Side-chain changes in a nanobody against 3-ketosteroid-delta-1-dehydrogenase

The nanobody covered a surface made of strands, an adjoining helix and loops on a 3-ketosteroid-delta-1-dehydrogenase from Bacillales, whose sequence here may represent just one domain. All structures and outcomes below are computed predictions, untested by experiment.

Target sequence: MAEERRSIKNYEDTYEMTRSGKIIAKRNGNEKVKKGDPYGFKRVHLYKDGGRNLFNTFELWKETFKDADESEFRGTK

Starting nanobody: QVQLQESGGGLVQAGGSLRLSCAASGRPLSDYSMGWFRQAPGKEREFVAAIDYSGRSTKYVDSVKGRFTISRDNSKNTVYLEMNSLKPEDTAVYYCGASVQLTLRGLGEEWYNYWGQGTQVTVSS

The two are predicted to dock like this:
């Protein structure tokens, strides 16, 4: 079964995060990657009309998956 | 999760100064941008000042520019609001907030994920 995805708060039209911590651009379905690694972002830029913003990836994940155990996050802390 | 506790409020005469502190526990403040908000009775919570995760960039509401200074000391896991030239209209409960946003692009309260319980500042004329 495909991994659960949830929209990122304030980016509901533009980005999803997967339960393991990957970030998906909704426009084209592509995973964001850092040097080929979808889990390599300690900090991640998200883009929205009017520019870009920087987020702590693990904290963004915790806000997106409040019901998940922190051990499920496979990204960079 | 991060827990925030404000302190340093009190009663002060107009023209006076106060320094508010926001001590964090549970998580390092270097993972957040930080903000101060205030709420007077019968009013909505209002943005006062923000500082990015590194401490390099700050923003202020126009009514406090030149009078208030936000700063952070990540080694003490604490954010400060130095308030000078206080006016009666600065009277409010002051809240410290932490945002998972690391920069200061969004400043409204909806961008802040964690809040302290507030500290009262009363400025008498």
């Amino acid at each position: 079964m495909a991994e659960e995805r949830r929209s990122i708060k304030n980016y509901e039209d533009t980005y999803e995060m997967t339960r393991s911590g990957k970030i998906i651009a909704k426009r084209n379905g592509n995973e964001k990657v850092k040097k080929g690694d979808p889990y390599g972002f300690k900090r991640v830029h998200l883009y929205k009309d009017g520019g870009r913003n920087l987020f702590n990836t693990f904290e963004l994940w915790k806000e997106t998956f409040k019901d998940a155990d922190e051990s499920e996050f496979r990204g960079t802390k | 999760q991060v827990q925030l506790q404000e302190s340093g409020g009190g009663l002060v005469q107009a023209g006076g100064s106060l320094r508010l502190s926001c001590a964090a526990s549970g998580r390092p403040l270097s993972d957040y941008s930080m903000g101060w908000f205030r709420q007077a009775p019968g009013k909505e919570r209002e943005f006062v000042a923000a500082i990015d995760y590194s401490g390099r960039s700050t923003k202020y509401v126009d009514s406090v520019k030149g009078r208030f200074t936000i700063s952070r000391d990540n080694s003490k896991n604490t954010v400060y609001l130095e308030m000078n030239s206080l006016k009666p209209e600065d009277t409010a409960v002051y809240y410290c907030g932490a945002s998972v946003q690391l920069t200061l692009r969004g400043l409204g309260e909806e961008w802040y994920n964690y809040w302290g319980q507030g500290t009262q500042v009363t400025v008498s004329s």

Residues are numbered sequentially along each chain, without an antibody numbering scheme. The target's strands presented Arg43, Lys48 and the stretch from Gly51 to Asn56. Its helix supplied Glu59, Leu60, Lys62 and Glu63, and its loops included Lys9, Asn10, Tyr11 and Asp49. The nanobody reached this surface mainly through its third binding loop, CDR3, with help from CDR1 and CDR2. Each variant was built on the current lead, meaning the best design so far, and compared with it.

1. The first variant combined Arg27→Tyr in CDR1 with Val100→Leu in CDR3. Predicted verdict: a gain. Arg27 had formed a salt bridge with the target's Glu59 but sat near the like-charged Lys62, whereas tyrosine rested against Glu59 and hydrogen-bonded to Lys62. Leu100 lost valine's backbone hydrogen bond with the target's Asn56, but kept its contacts with Phe55 and Glu59 and reached on to Leu60 and Glu63. Relieved repulsion or broader packing could each have helped. Both changes were carried forward.

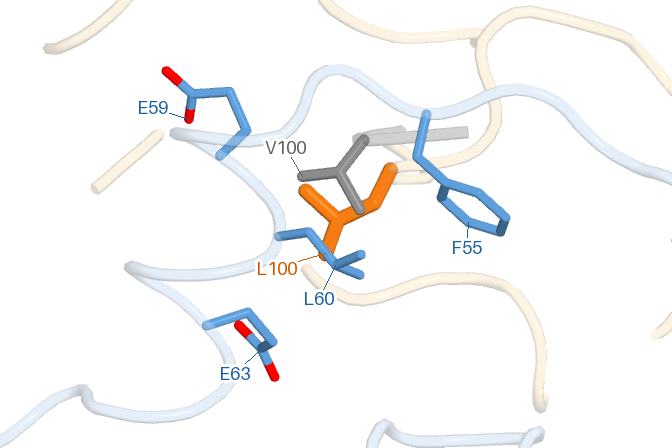
Val100→Leu beside Phe55, Glu59, Leu60 and Glu63, with the old side chain gray, the new one orange and target residues blue. Throughout, dashed lines are the polar contacts of just the one model drawn; a bond that most other predictions lack is treated as absent in the text.

2. Carrying Thr103→Ser and Trp111→Gln in CDR3, the nanobody was predicted to bind more weakly than the current lead. Serine preserved the hydrogen bond to the target's Asn53. Tryptophan had lain against the target's Asn10 and Tyr11, while glutamine only grazed Asn10. Losing the broad aromatic ring is a plausible cause, although the changes were not tried separately. Neither was kept.

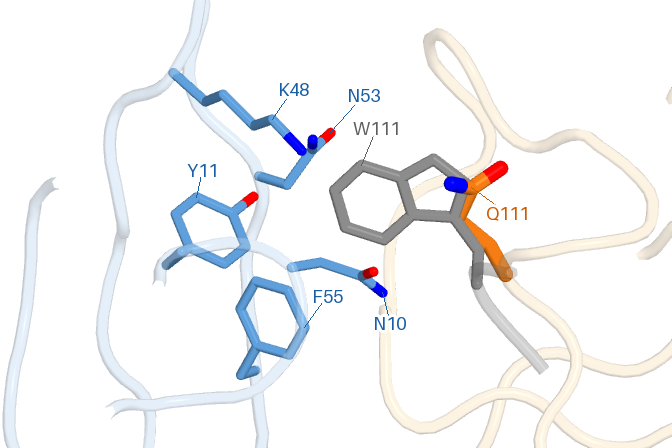
Trp111→Gln with the target's Asn10, Tyr11, Lys48, Asn53 and Phe55.

3. The Tyr32→Leu variant, in CDR1, was expected to match the affinity of the current lead. Tyrosine had packed against the target's Glu59 and hydrogen-bonded to it, and leucine made no lasting contact. The binder's Asp31 meanwhile traded its proximity to Glu59 for a salt bridge with the target's Arg43, which may have offset the loss. Tyr32 stayed.

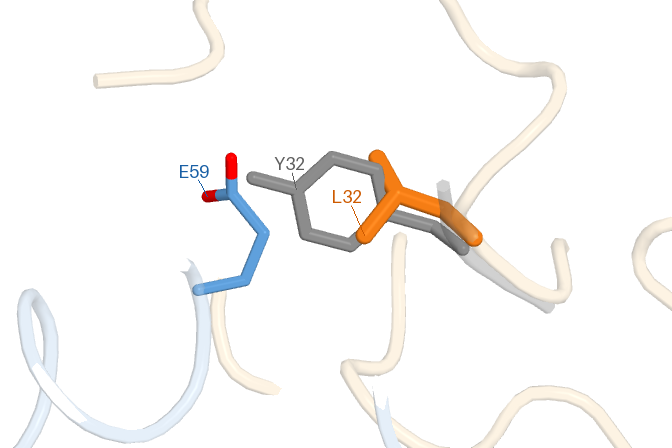
Tyr32→Leu near the target's Glu59.

4. Leu100→Arg and Gln101→Phe were assessed together in CDR3. Predicted verdict: a large loss. Leucine had lain between the target's Phe55 and its helix, and glutamine had hydrogen-bonded to Asn53 while touching Phe55. The variant could not be placed reliably on the target, so its new contacts are unknown. A charge in a partly nonpolar site, or a bulky ring replacing a polar group, might have been responsible. Both were discarded.

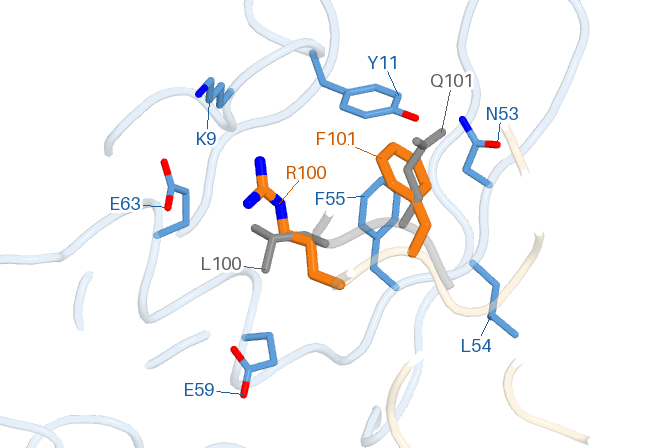
Leu100→Arg and Gln101→Phe with target residues including Asn53, Phe55, Glu59 and Glu63.

5. With Leu102→Glu and Thr103→Tyr in CDR3, predicted binding was about that of the current lead. Leucine had packed against the target's Arg43, Leu54 and Phe55. Glutamate gave up Phe55 but formed a salt bridge with Arg43, and it retained both the packing and the backbone hydrogen bond with Leu54. Tyr103 lay against the target's Asn53 and Leu54, bonding to Asn53 through its backbone. Gains and losses apparently balanced, and the pair was not adopted.

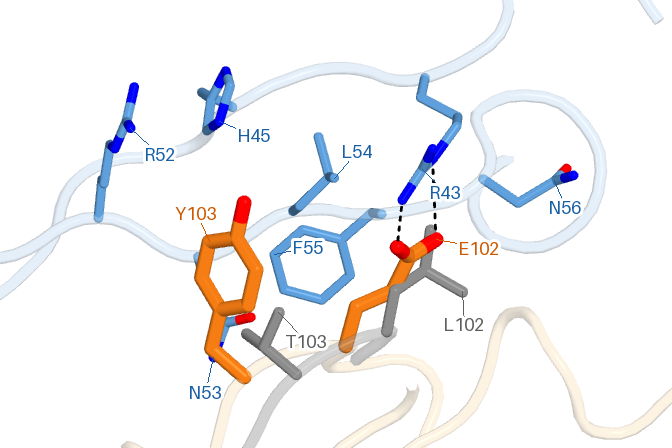
Leu102→Glu and Thr103→Tyr with target residues including Arg43, Asn53, Leu54 and Phe55.

6. The Leu102→Arg variant was predicted to lose much of its affinity. No trustworthy binding position emerged to show what replaced leucine's contacts. Since leucine had touched the target's Arg43, and glutamate had been accommodated there in variant 5, repulsion between positive charges is a reasonable inference. Leu102 remained.

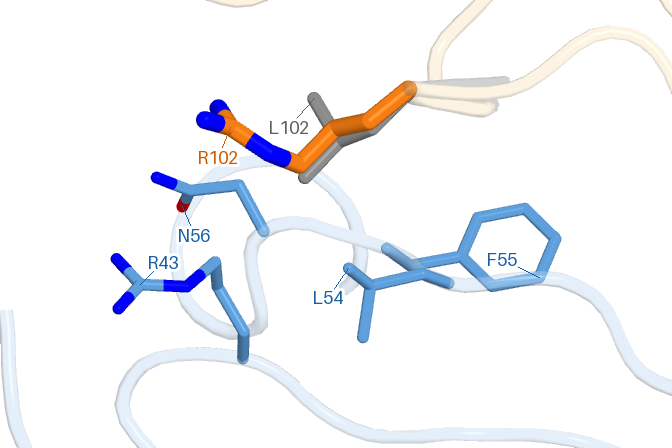
Leu102→Arg with the target's Arg43, Leu54, Phe55 and Asn56.

7. Next came Asn113→Asp in CDR3. Predicted verdict: a loss. Asparagine had rested against the target's Glu63. Aspartate, similar in shape but negative, formed a salt bridge with the target's Lys9 while sitting close to Glu63. The repulsion seems to have outweighed the attraction, so a new salt bridge has to be judged with all its charged neighbors in view. Asn113 was retained.

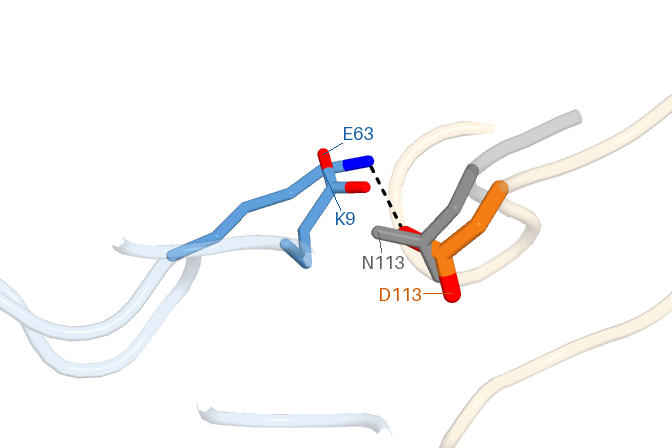
Asn113→Asp with the target's Lys9 and Glu63.

8. Carrying Gln101→Asn, the nanobody was modelled as a far stronger binder than the current lead. Both amides hydrogen-bonded to the target's Asn53 and packed against Asn53 and Phe55. The differences lay elsewhere in CDR3: Thr103 now packed against the target's Asn53 and Leu54, and Trp111 against Lys48, while Arg105 left Asn53. Shortening the side chain by one carbon may have let the loop settle more snugly on the strand. This variant became the current lead.

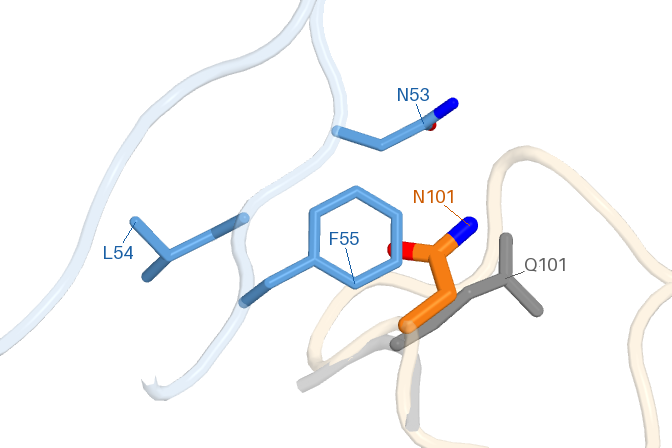
Gln101→Asn with the target's Asn53, Leu54 and Phe55.

9. The Asp31→Leu variant, in CDR1, was expected to gain affinity. Aspartate had placed a negative charge near the target's Glu59, whereas leucine packed against that residue. The change probably removed repulsion and also made use of the nonpolar carbons that carry a glutamate's charged tip. Leu31 was carried forward.

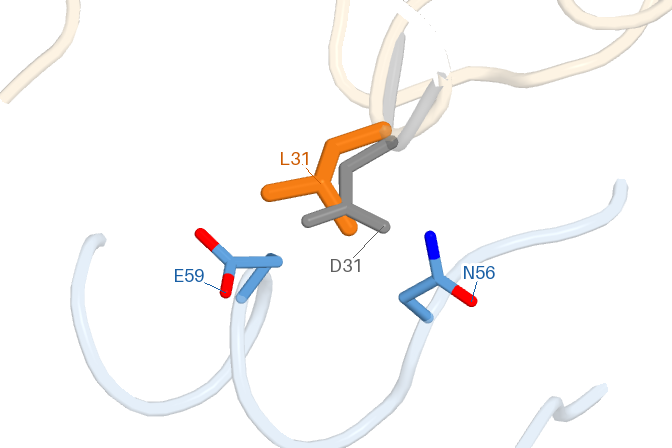
Asp31→Leu with the target's Asn56 and Glu59.

10. Tyr114→Asn was assessed at the end of CDR3. Predicted verdict: neutral. Tyrosine's hydrogen bond to the target's Glu63 disappeared, and the shorter asparagine found no stable partner. However, the binder's Asn113 now bonded to and packed against Glu63, and the backbone of its Tyr112 bonded to the target's Lys9. These neighbors may have compensated. The current lead kept Tyr114.

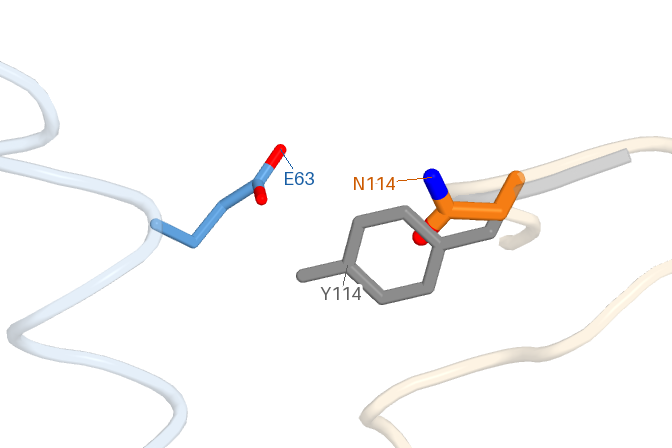
Tyr114→Asn near the target's Glu63.

11. With Leu100→Phe, the nanobody was predicted to bind far more weakly than the current lead. Phenylalanine touched the same target residues as leucine: Phe55, Glu59 and Glu63. The binder's Tyr114 lost its hydrogen bond to Glu63, and Leu31 gained a backbone bond to the target's Asn56. These shifts hardly explain so large a drop, though the rigid ring may have fitted poorly between strand and helix. Leu100 stayed.

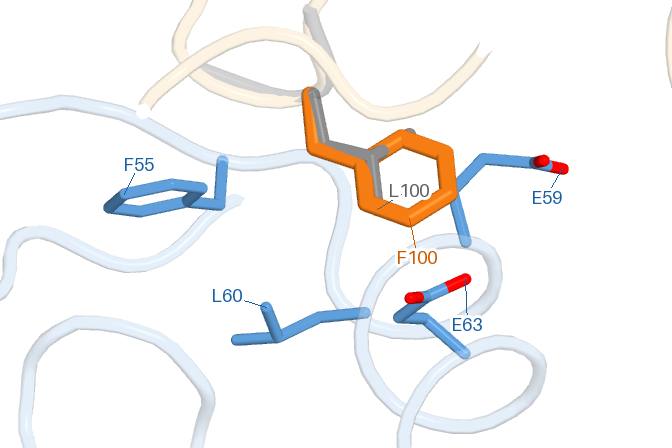
Leu100→Phe with the target's Phe55, Glu59, Leu60 and Glu63.

12. The Asn101→Pro variant was expected to lose affinity heavily. Proline still touched the target's Asn53 and Phe55 but lacked asparagine's hydrogen bond to Asn53. The binder's Thr103 also lost its bond to Asn53 and its packing there and on Leu54. Proline has no hydrogen-bond donor and restricts the backbone, either of which could have unsettled the loop. It was dropped.

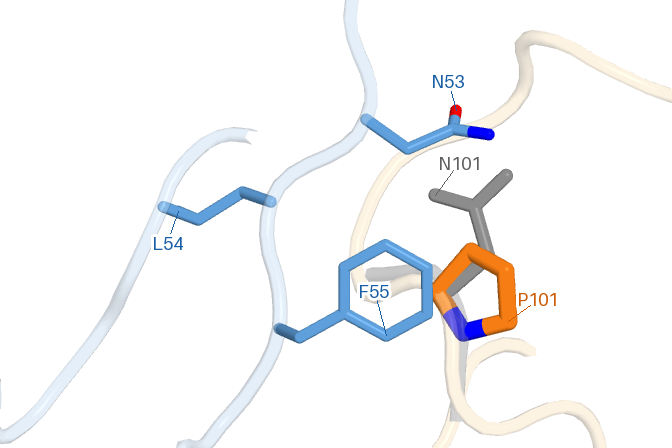
Asn101→Pro with the target's Asn53, Leu54 and Phe55.

13. Tyr53→Phe removed a hydroxyl group from the binder's CDR2. Predicted verdict: neutral. The hydrogen bond to the target's Arg43 vanished, while the ring still lay against that arginine. The bond evidently added little, perhaps because water could satisfy the same groups. The binder kept Tyr53.

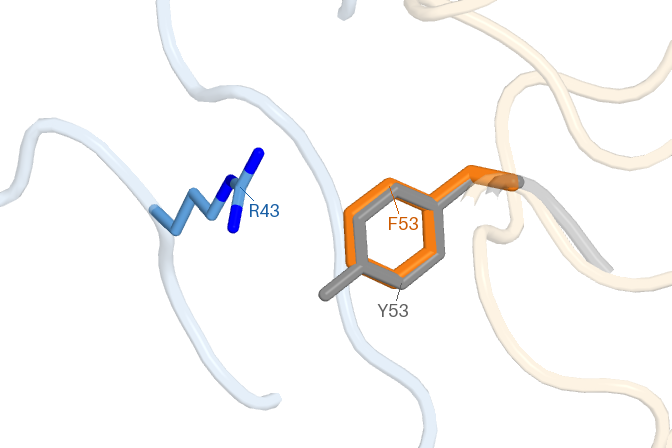
The binder's Tyr53→Phe change beside the target's Arg43.

14. Carrying Asn101→Leu, the nanobody was predicted to be a much weaker binder than the current lead. Leucine kept the packing against the target's Asn53 and Phe55, but both it and the binder's Thr103 were left without hydrogen bonds to Asn53. New contacts elsewhere with the target's Arg52, Asn56 and Leu60 did not make up the difference. Because leucine restricts the backbone less than proline, the missing amide is the simplest explanation for both results. Asn101 remained.

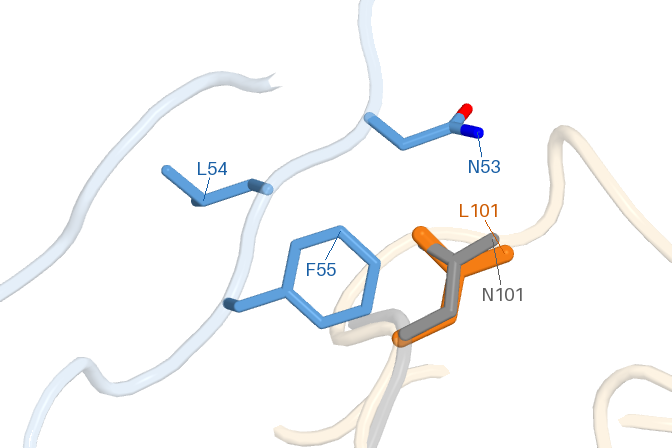
Asn101→Leu with the target's Asn53, Leu54 and Phe55.

15. The Leu31→Asn variant was expected to lose affinity. Asparagine exchanged leucine's packing against the target's Glu59 for a hydrogen bond to it. Both residues are uncharged, which suggests that leucine's earlier advantage over aspartate involved nonpolar contact as well as charge removal. Leu31 was retained.

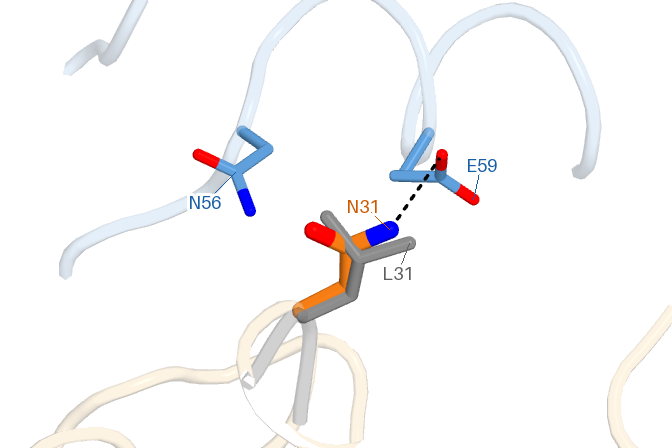
Leu31→Asn with the target's Asn56 and Glu59.

16. Ser57→Asp in CDR2 was paired with Arg105→Asn in CDR3. Predicted verdict: neutral. Neither serine nor aspartate engaged the target consistently. Arginine had hydrogen-bonded to the backbone of the target's Lys48 and touched Gly51, while asparagine bonded to the backbone of Arg52 instead. One backbone partner may simply have replaced another. Neither change was adopted.

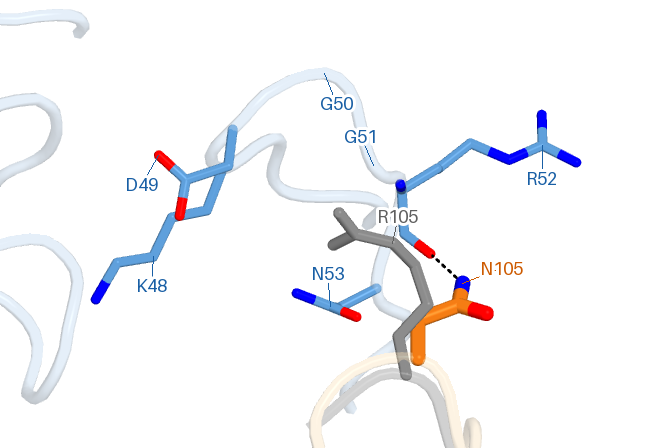
Arg105→Asn beside the target's Lys48 to Asn53 stretch.

17. With Tyr32→His and Arg105→Tyr, predicted binding was weaker than that of the current lead. Tyr32 by now only brushed the target's Glu59, and histidine held no contact. Tyr105 kept arginine's contact with the target's Gly51 and bonded to the backbone of Asp49 instead of Lys48. The binder's Tyr27 gained contact with Glu59, while Thr103 lost its packing on the target's Asn53. The contacts offer no clear cause, and both changes were set aside.

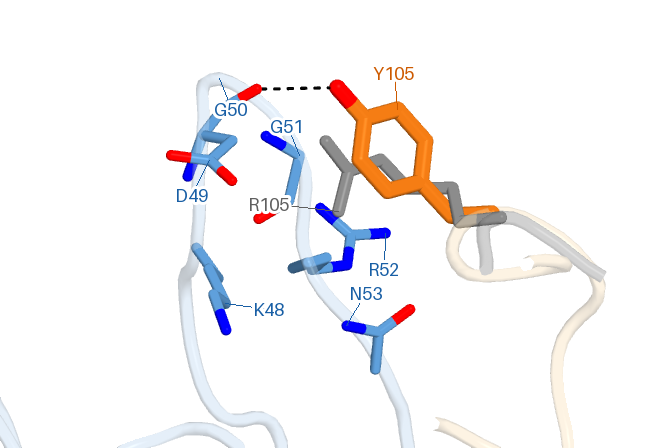
Arg105→Tyr beside the target's Lys48 to Asn53 stretch.

18. The variant with Tyr32→Asp and Leu100→Asn was predicted to lose affinity sharply. Asp32 lacked even tyrosine's light touch on the target's Glu59. Asn100 kept leucine's contact with the target's Phe55 but lost Glu59 and Glu63. Weaker packing on the helix may have mattered, as might an added negative charge near Glu59, and the pairing leaves this unresolved. Neither change was kept.

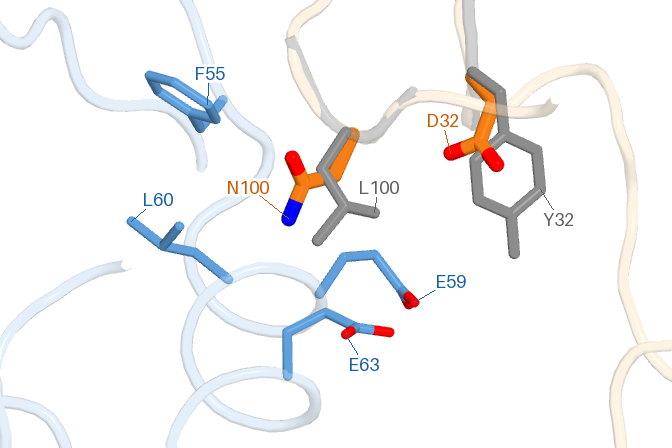
Leu100→Asn and Tyr32→Asp with the target's Phe55, Glu59, Leu60 and Glu63.

19. Arg105→Asn was assessed alone. Predicted verdict: neutral. As in variant 16, a hydrogen bond to the backbone of the target's Arg52 replaced the contacts with Lys48 and Gly51. Arginine's length and charge therefore appeared dispensable, and Ser57→Asp had probably contributed little to that pair. The current lead was unchanged.

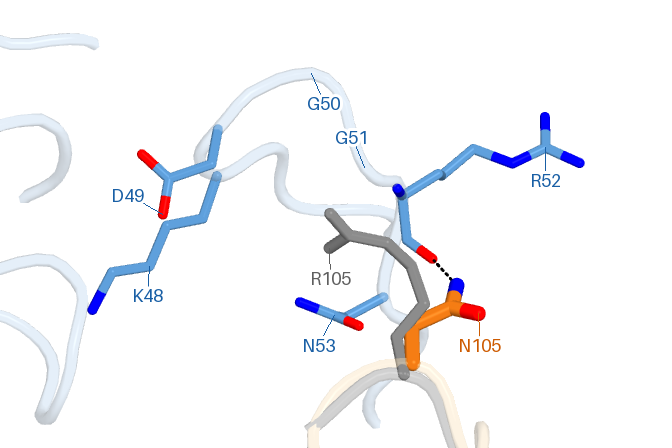
Arg105→Asn with the target's Lys48, Asp49, Gly50, Gly51, Arg52 and Asn53.

The best design overall was variant 9, carrying Arg27→Tyr, Asp31→Leu, Val100→Leu and Gln101→Asn. It was predicted to bind far better than the starting nanobody, with a confidently modelled interface.

Final nanobody: QVQLQESGGGLVQAGGSLRLSCAASGYPLSLYSMGWFRQAPGKEREFVAAIDYSGRSTKYVDSVKGRFTISRDNSKNTVYLEMNSLKPEDTAVYYCGASLNLTLRGLGEEWYNYWGQGTQVTVSS

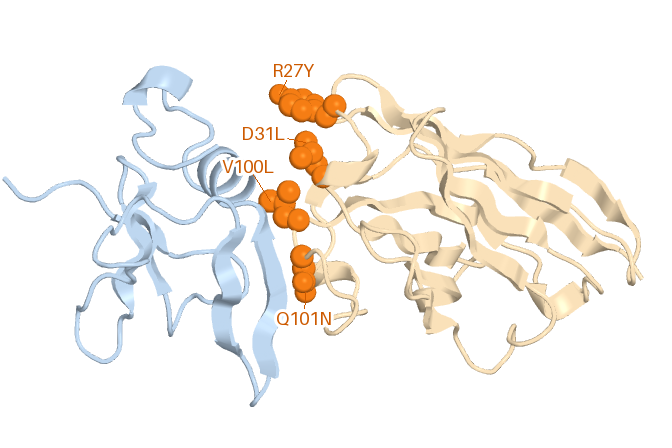
The whole final complex, with the target pale blue, the binder pale orange and side chains that differ from the start as orange spheres.

For this target, the predictions favor an interface centered on binder positions 100 to 103, lying along the target's Asn53 to Phe55 strand and against its helix. They favor leucine at 100 to span the target's Phe55, Glu59 and Glu63, and a short amide, asparagine, at 101 to bond with Asn53. Leucine suits 102, although glutamate was tolerated alongside Tyr103, and Thr103 adds another bond to Asn53. Around this core, they favor nonpolar Leu31 against the target's Glu59 and probably a large aromatic at 111 over Asn10 and Tyr11. Binder positions 32, 53, 57, 105 and 114 each accepted a substitution with little predicted effect. The models argue against phenylalanine at 100, against the longer glutamine or a nonpolar side chain at 101, against a positive charge at 102 beside the target's Arg43, and against acids at 31 or 113 near its helix glutamates.